Supplementary note: residue replacements in a three-helix minibinder against a viral DUF4326 domain

The target is a DUF4326 domain-containing protein from Campanilevirus; the sequence shown may be one domain of it.

Target sequence: MCYANITVVNLKKTPAGPRGVFVGRGSPLGNPFPTRVKADRQKVITRYKNWLLRKYEEGDGSIHKELAKLVRMAKEPEGVQLRCYCKPLDCHGDVIKELVEALIQLEQEEA

Starting binder sequence: NDLLRILRIMKSYRKMLATKEGLKKLKREAARRREEKKRFARSLEDEFIDDMIDFLIRRHEEKVANQ

Predicted complex (target, then binder):
Amino acid sequence: MCYANITVVNLKKTPAGPRGVFVGRGSPLGNPFPTRVKADRQKVITRYKNWLLRKYEEGDGSIHKELAKLVRMAKEPEGVQLRCYCKPLDCHGDVIKELVEALIQLEQEEA
Amino acid sequence: NDLLRILRIMKSYRKMLATKEGLKKLKREAARRREEKKRFARSLEDEFIDDMIDFLIRRHEEKVANQ
């Protein structure tokens, strides 16, 4: 099983660096669905998950390019930090982390 | 990891679309899932899978129609 070094960090609490990738609004993996109240957070995260998986299956070029970068970086010893505004709250960054981890494992299985 | 399971399922469906026999099987699976939807509550994952099967079949048929 291949290890992945990928974490989600709050960019206001973690200095920028070469291992950081912004995943907030305006980036290719940004969450297009606003979270207005805490009670809706999990629903919004689920909508984001379905949206991201749909984009991935559609072959969206910017989605695939960004995910390929994250997969490469996550496999390196230094890893990658997904930079967002939301931590320590659950967010779309957790979905990205899970997807990258799944893609790495699926790659290994296709050998 | 729920996404890993979903990715495996989608890969299997894409592989099925490589043949006419696989397409027929996937259409039967879609029909079976539609009947289940009428009778049982659907999880969010099942709803997503239902939508993705329809998308994959539609995309495949559009691709074939444009050949």

Every structure and every binding outcome described here is computed, not measured in an experiment.

The first design carries one replacement, Phe48 to Gln, in helix 3 of the binder. In the starting binder, which is the first incumbent, Phe48 packs against the target's Asn50 and Leu53. The replacement is predicted to bind more weakly, so the incumbent stays. Gln48 still reaches the same two target residues, and the binder's Phe55 adds packing on Glu57 of the target. A likely reason for the loss is that a polar side chain covers Leu53 less favorably than an aromatic ring does.

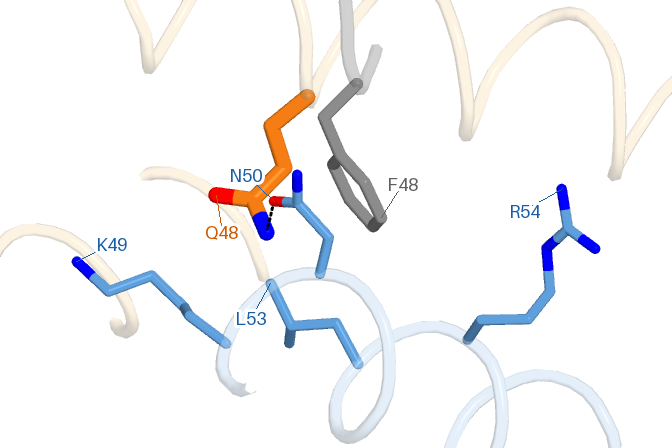
Close-up of Phe48 to Gln, with the old side chain in gray, the new one in orange and the target's Lys49, Asn50, Leu53 and Arg54 in blue. Only one of the repeated predictions is pictured each time, with dashes for its possible hydrogen bonds; the description keeps to bonds found in a majority of the models.

The next design pairs Leu3 to Met, in helix 1, with Asp54 to Glu, in helix 3. Leu3 packs on the target's Lys49, Leu53, Glu98 and Leu99, and its backbone hydrogen-bonds to Glu98; Asp54 has no steady contact with the target. Predicted binding is essentially unchanged, and the incumbent is kept. Met3 holds all four packing partners and adds Ala102, though the backbone hydrogen bond is no longer seen. Glu54 touches nothing steadily. Met is probably tolerated because it is also hydrophobic and similar in size to Leu.

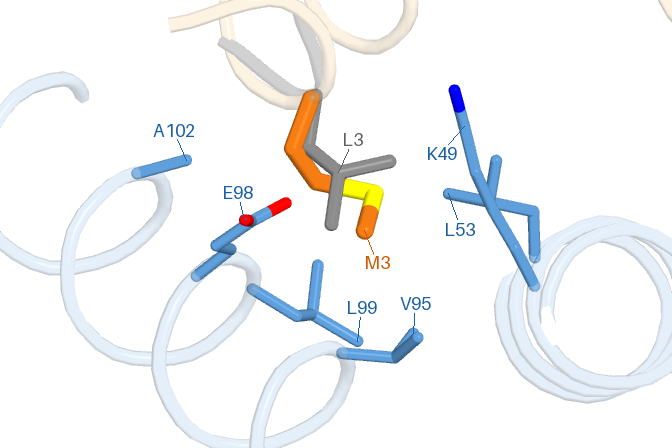
Close-up of Leu3 to Met, with the target's Lys49, Leu53, Val95, Glu98, Leu99 and Ala102.

Two Arg-to-Lys replacements follow together: Arg32 in helix 2, which has no steady target contact, and Arg59 in helix 3, whose side chain hydrogen-bonds to the backbone of the target's Glu57. The pair is predicted to be harmless, with no gain to carry forward. Lys59 loses its hydrogen bond and Lys32 stays out of contact. Elsewhere the binder's Arg14 gains a hydrogen bond to the backbone of Glu57 and Asp51 a salt bridge with the target's Arg54, while Leu44, Phe48 and Phe55 each lose some packing. These gains and losses may roughly cancel.

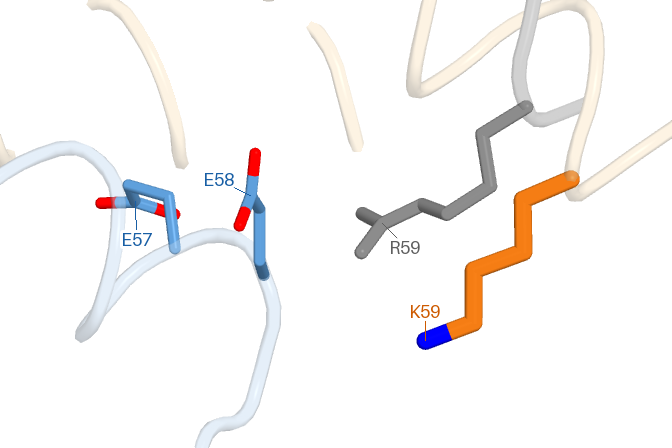
Close-up of Arg59 to Lys, with the target's Glu57 and Glu58.

Another design changes Asn1 to Arg and Leu7 to Arg. Asn1, in the loop before helix 1, packs on the target's Glu98 and hydrogen-bonds to its backbone. Leu7, in helix 1, packs on Tyr56, Leu99, Ala102, Leu103 and Leu106 of the target. The design falls far behind in the prediction, and the incumbent stands. The model finds no reliable placement for this binder, so there are no new contacts to describe. A charged side chain at position 7 would face a largely hydrophobic patch, which is a plausible cause, but the two replacements are not tested apart.

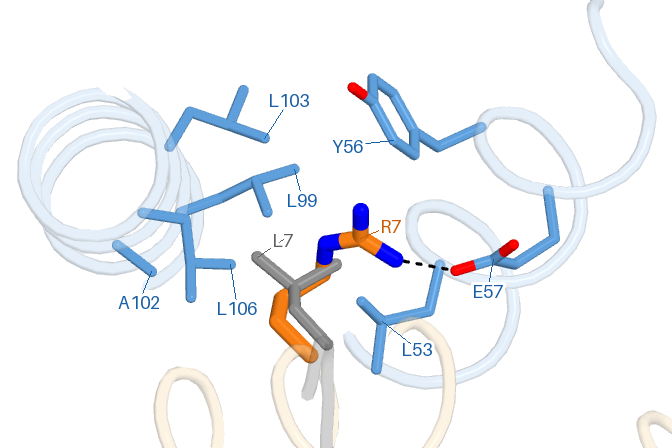
Close-up of Leu7 to Arg, with the target's Leu53, Tyr56, Glu57, Leu99, Ala102, Leu103 and Leu106.

Leu56 to Met is tried alone. Leu56 lies in helix 3 and makes no steady contact with the target. The replacement is predicted to bind more tightly, and it becomes part of the incumbent. Met56 now packs on the target's Glu57, and the binder's Arg59 gains a salt bridge with that same residue. The longer, flexible Met side chain probably reaches a surface that Leu does not.

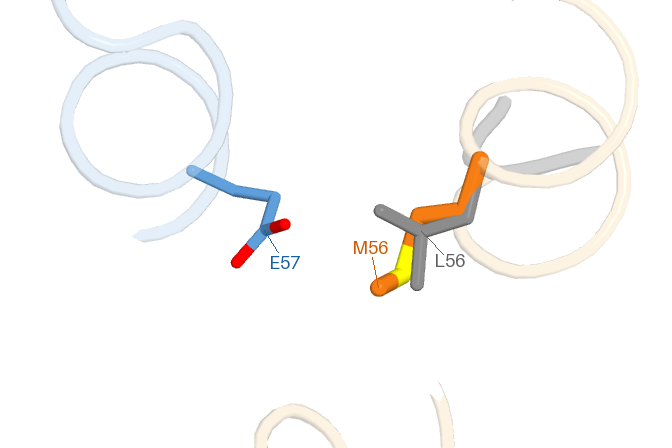
Close-up of Leu56 to Met, with the target's Glu57.

Asn1 is then replaced by Phe. In the incumbent, the Asn1 side chain hydrogen-bonds to the backbone of the target's Glu98. This design comes out behind in the prediction and is not kept. Phe1 packs on the target's Lys49, Asn50 and Leu53, and its backbone hydrogen-bonds to Lys49. The backbone of Leu3 regains a hydrogen bond to Glu98, but the binder's Asp2 now sits close to Glu98, a residue of like charge. The contacts do not clearly explain why the added packing fails to help.

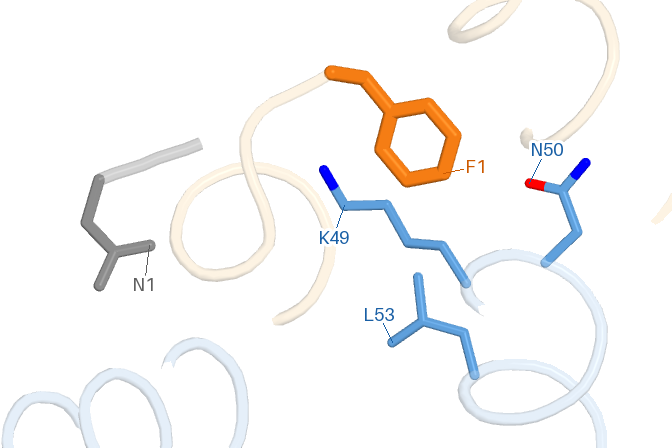
Close-up of Asn1 to Phe, with the old binder laid onto the new pose and the target's Lys49, Asn50 and Leu53.

Helix 3 next receives two Asn residues, Phe48 to Asn and Asp51 to Asn. Phe48 packs on the target's Asn50 and Leu53, while Asp51 only grazes Arg54. Predicted binding does not shift noticeably, and the incumbent remains. Asn48 makes only slight contact with Thr46, Lys49 and Asn50, and Asn51 with Asn50 and Arg54. Arg59 exchanges its bonds to Glu57 for one to the backbone of Glu58, and Lys11 loses packing on Glu110. New packing by the binder's Met52 on Leu53 and by Phe55 on Glu57 may make up for the lost ring.

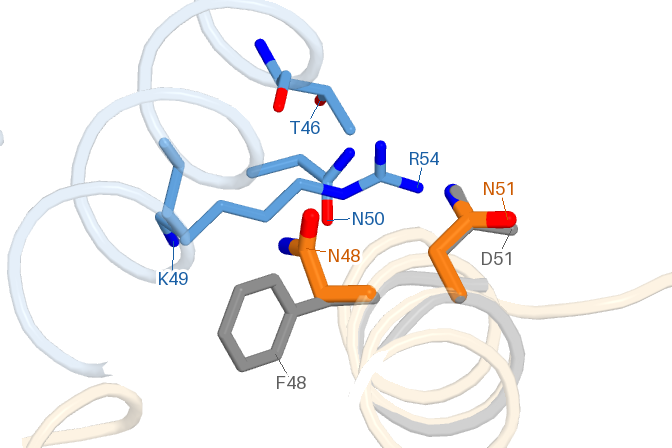
Close-up of Phe48 to Asn and Asp51 to Asn, with the old binder laid onto the new pose and the target's Thr46, Lys49, Asn50 and Arg54.

Arg8 to Lys is a single replacement in helix 1, where Arg8 forms a salt bridge with the target's Glu109. It is predicted to be neither helpful nor harmful, and it is not adopted. Lys8 keeps the salt bridge and also packs on Leu106. The preserved positive charge is the likely reason so little changes.

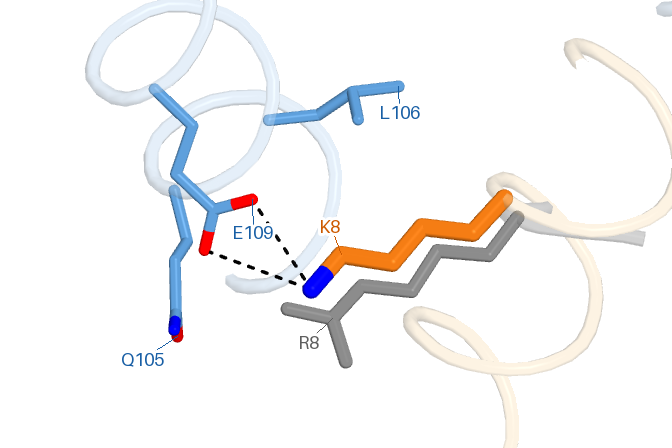
Close-up of Arg8 to Lys, with the target's Gln105, Leu106 and Glu109.

A further design combines Lys11 to Glu, in helix 1, with Arg59 to Gln, in helix 3. Lys11 packs on and forms a salt bridge with the target's Glu110; Arg59 has a salt bridge with Glu57 and a hydrogen bond to its backbone. Despite this, the pair is predicted to bind about as well as the incumbent, which is retained. Glu11 has no steady contact, Gln59 only brushes Glu57 and Glu58, and Phe55 adds packing on Glu57. The contacts do not explain how the loss of two salt bridges costs so little.

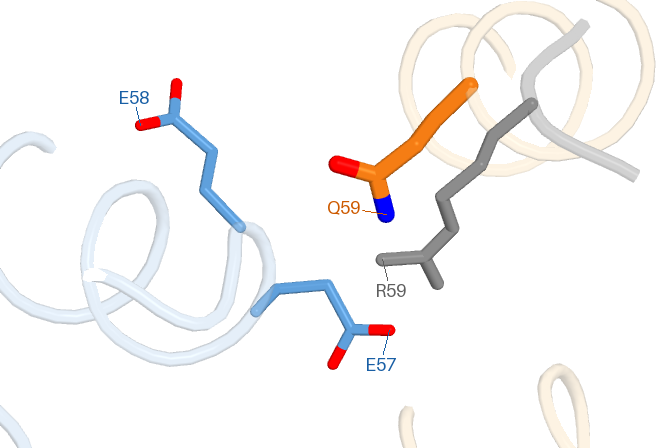
Close-up of Arg59 to Gln, with the target's Glu57 and Glu58.

Leu3 to Tyr and Met56 to Arg come together in the following design. Leu3 packs on the target's Lys49, Leu53, Val95, Glu98 and Leu99, and Met56 on Glu57. Predicted binding is reduced, and neither replacement is carried forward. Tyr3 keeps every partner except Leu53. Arg56 gains a salt bridge with Glu57 and a hydrogen bond to its backbone, while Asn1 loses its hydrogen bond to Glu98. The bulkier, more polar Tyr may suit the Leu53 side of the site poorly, but the pair cannot be separated.

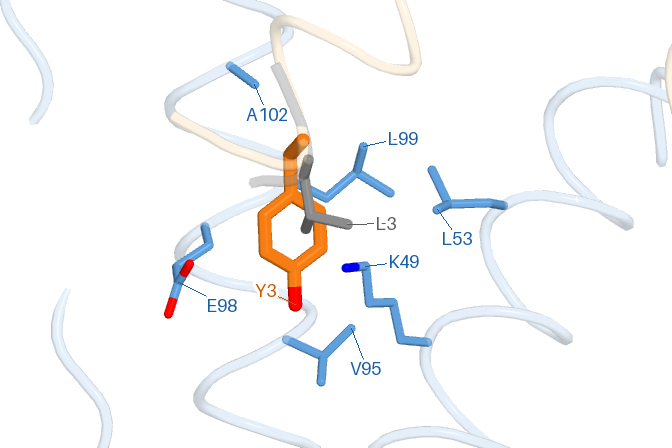
Close-up of Leu3 to Tyr, with the target's Lys49, Leu53, Val95, Glu98, Leu99 and Ala102.

Position 1 is revisited with Asn1 to Tyr, joined by Arg59 to Met. Asn1 hydrogen-bonds to the backbone of the target's Glu98, and Arg59 holds Glu57 through a salt bridge and a backbone hydrogen bond. The pair is predicted to be harmless, and the incumbent is unchanged. Tyr1 packs on Lys49 and Leu53, hydrogen-bonds to Asn50 and makes a backbone hydrogen bond to Lys49; Met59 packs on Glu57. As with Phe1, Asp2 lies close to Glu98. The new contacts may offset the lost ones.

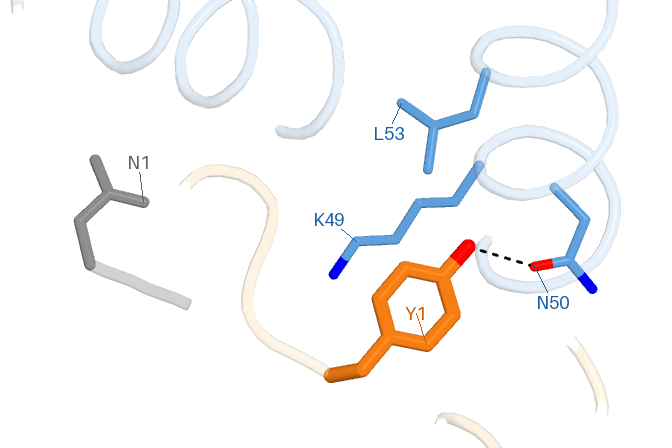
Close-up of Asn1 to Tyr, with the old binder laid onto the new pose and the target's Lys49, Asn50 and Leu53.

Lys63 to Arg alters helix 3 at a position with no steady target contact. The design is level with the incumbent in the prediction and does not replace it. Arg63 is equally free of the target, and the only gain is a backbone hydrogen bond from Asp2 to Glu98. A like-for-like charge away from the interface would be expected to matter little.

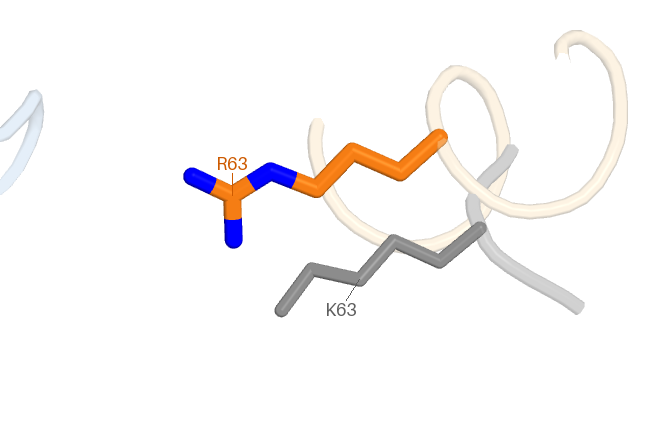
Close-up of Lys63 to Arg, with no target residue close enough to be drawn.

Leu3 to Met returns, this time with Met52 to Ile in helix 3. Leu3 packs on the target's Lys49, Leu53, Val95, Glu98 and Leu99, and Met52 on Arg54 and Glu57. The design comes out ahead in the prediction, and both replacements enter the incumbent. Met3 gives up Val95 for Ala102, and Ile52 keeps both of its partners. Phe48 adds packing on Arg54 and Phe55 on Glu57, while Asn1 loses its hydrogen bond. Both new side chains preserve hydrophobic character, but the gain cannot be assigned to either one.

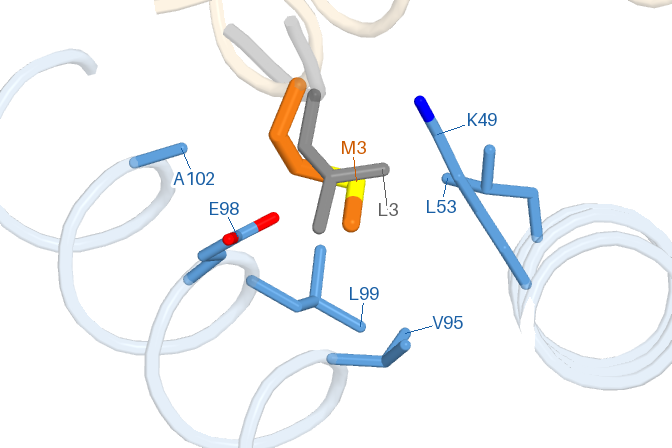
Close-up of Leu3 to Met, with the target's Lys49, Leu53, Val95, Glu98, Leu99 and Ala102.

Two neighbors in helix 3 change next, Asp54 to Glu and Phe55 to Glu. Asp54 has no steady contact, whereas Phe55 packs on the target's Arg54, Glu57 and Glu58. The pair is predicted to be helpful and is carried forward. Yet contacts are lost: Glu55 only skims Arg54, Glu54 touches nothing steadily, Leu44 no longer packs on Thr46, and Arg59 loses its hydrogen bond to the backbone of Glu57. A negative charge near Arg54 may help, though the contacts do not fully account for the gain.

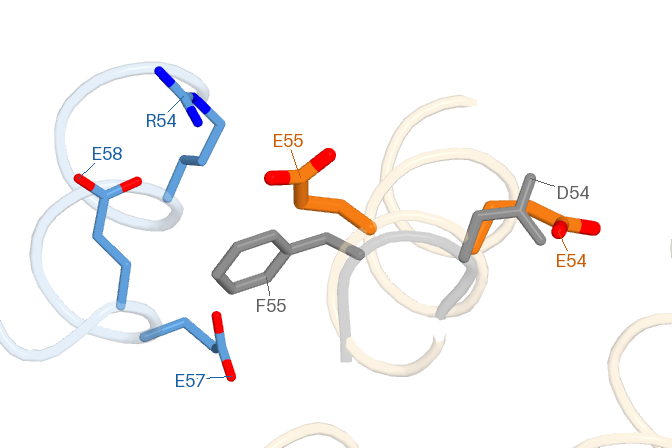
Close-up of Phe55 to Glu and Asp54 to Glu, with the target's Arg54, Glu57 and Glu58.

Phe48 to Trp and Glu55 to Lys form the next design. Phe48 packs on the target's Asn50 and Leu53, and Glu55 lies lightly against Arg54. The pair is predicted to bind much more weakly, and the incumbent holds. Trp48 keeps both of its partners, but Lys55 brings a second positive charge close to Arg54, and Ile52 loses its packing there. Met10 gains packing on Tyr56. Charge repulsion is a plausible contributor, although the larger Trp is not tested alone.

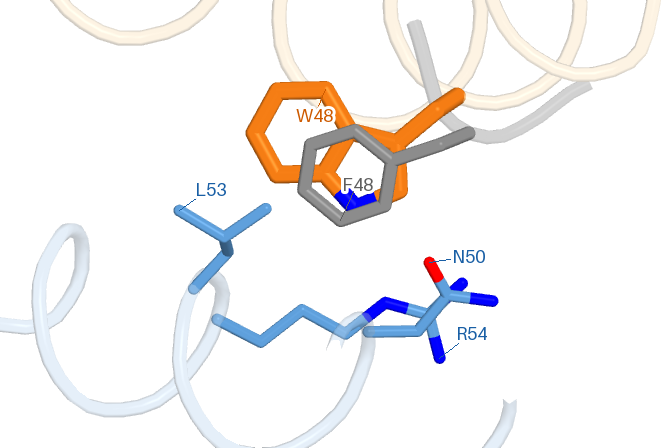
Close-up of Phe48 to Trp, with the target's Asn50, Leu53 and Arg54.

Leu44 to Phe and Met56 to Tyr are then made together in helix 3. Leu44 barely meets the target's Thr46, and Met56 packs on Glu57. This design is predicted to bind more weakly and is set aside. Phe44 packs on Thr46, Lys49, Asn50 and Leu53, while Tyr56 packs on and hydrogen-bonds to Glu57. Asn1 also regains its contacts with Glu98. In exchange, Met3 loses Ala102, Phe48 loses Asn50 and Ile52 loses Arg54. The bulkier side chains may disturb their neighbors, with no way to say which matters more.

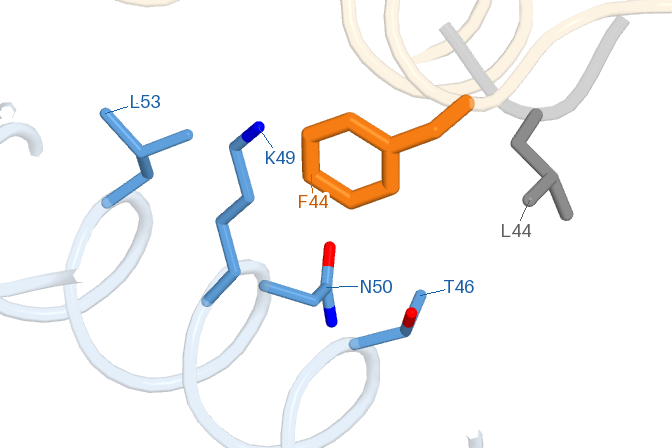
Close-up of Leu44 to Phe, with the target's Thr46, Lys49, Asn50 and Leu53.

The best design overall is therefore the incumbent with Leu3 to Met, Met52 to Ile, Asp54 to Glu, Phe55 to Glu and Leu56 to Met, and it is predicted to bind much more tightly than the starting binder.

Final binder sequence: NDMLRILRIMKSYRKMLATKEGLKKLKREAARRREEKKRFARSLEDEFIDDIIEEMIRRHEEKVANQ

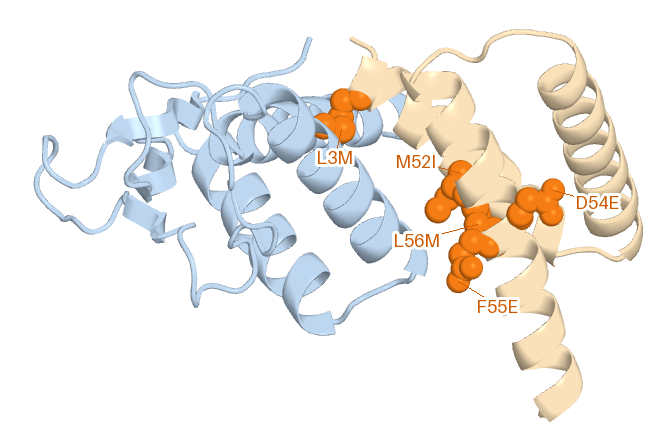
The whole final complex, with the target in pale blue, the binder in pale orange and the side chains that differ from the start as orange spheres.

The predictions favor a binder whose helix 1 lays hydrophobic side chains along the target's Leu53, Leu99, Ala102, Leu103 and Leu106. Positions 3, 4, 6 and 7 do this work. Met or Leu serves at position 3, and a charge at position 7 is best avoided, though Arg was tried there only alongside a change at position 1. Around this core, positive side chains at 8, 11 and 14 face the target's Glu109, Glu110 and Glu57. Lys matches Arg at position 8, and position 11 even tolerates Glu in a paired test.

In helix 3, Phe48 is the safest choice over Asn50 and Leu53: Gln alone is worse, Asn is neutral in a pair, and Trp appears only in a much weaker pair. Position 52 suits a hydrophobic side chain, and position 56 favors Met over Leu beside Glu57. Near Arg54, position 55 appears to prefer Glu and to disfavor Lys, but both were tested in pairs. Position 59 is forgiving, and positions 32 and 63, away from the target, accept either Lys or Arg. New contacts alone are a poor guide, since added aromatic packing at positions 1 and 44 brought no predicted gain.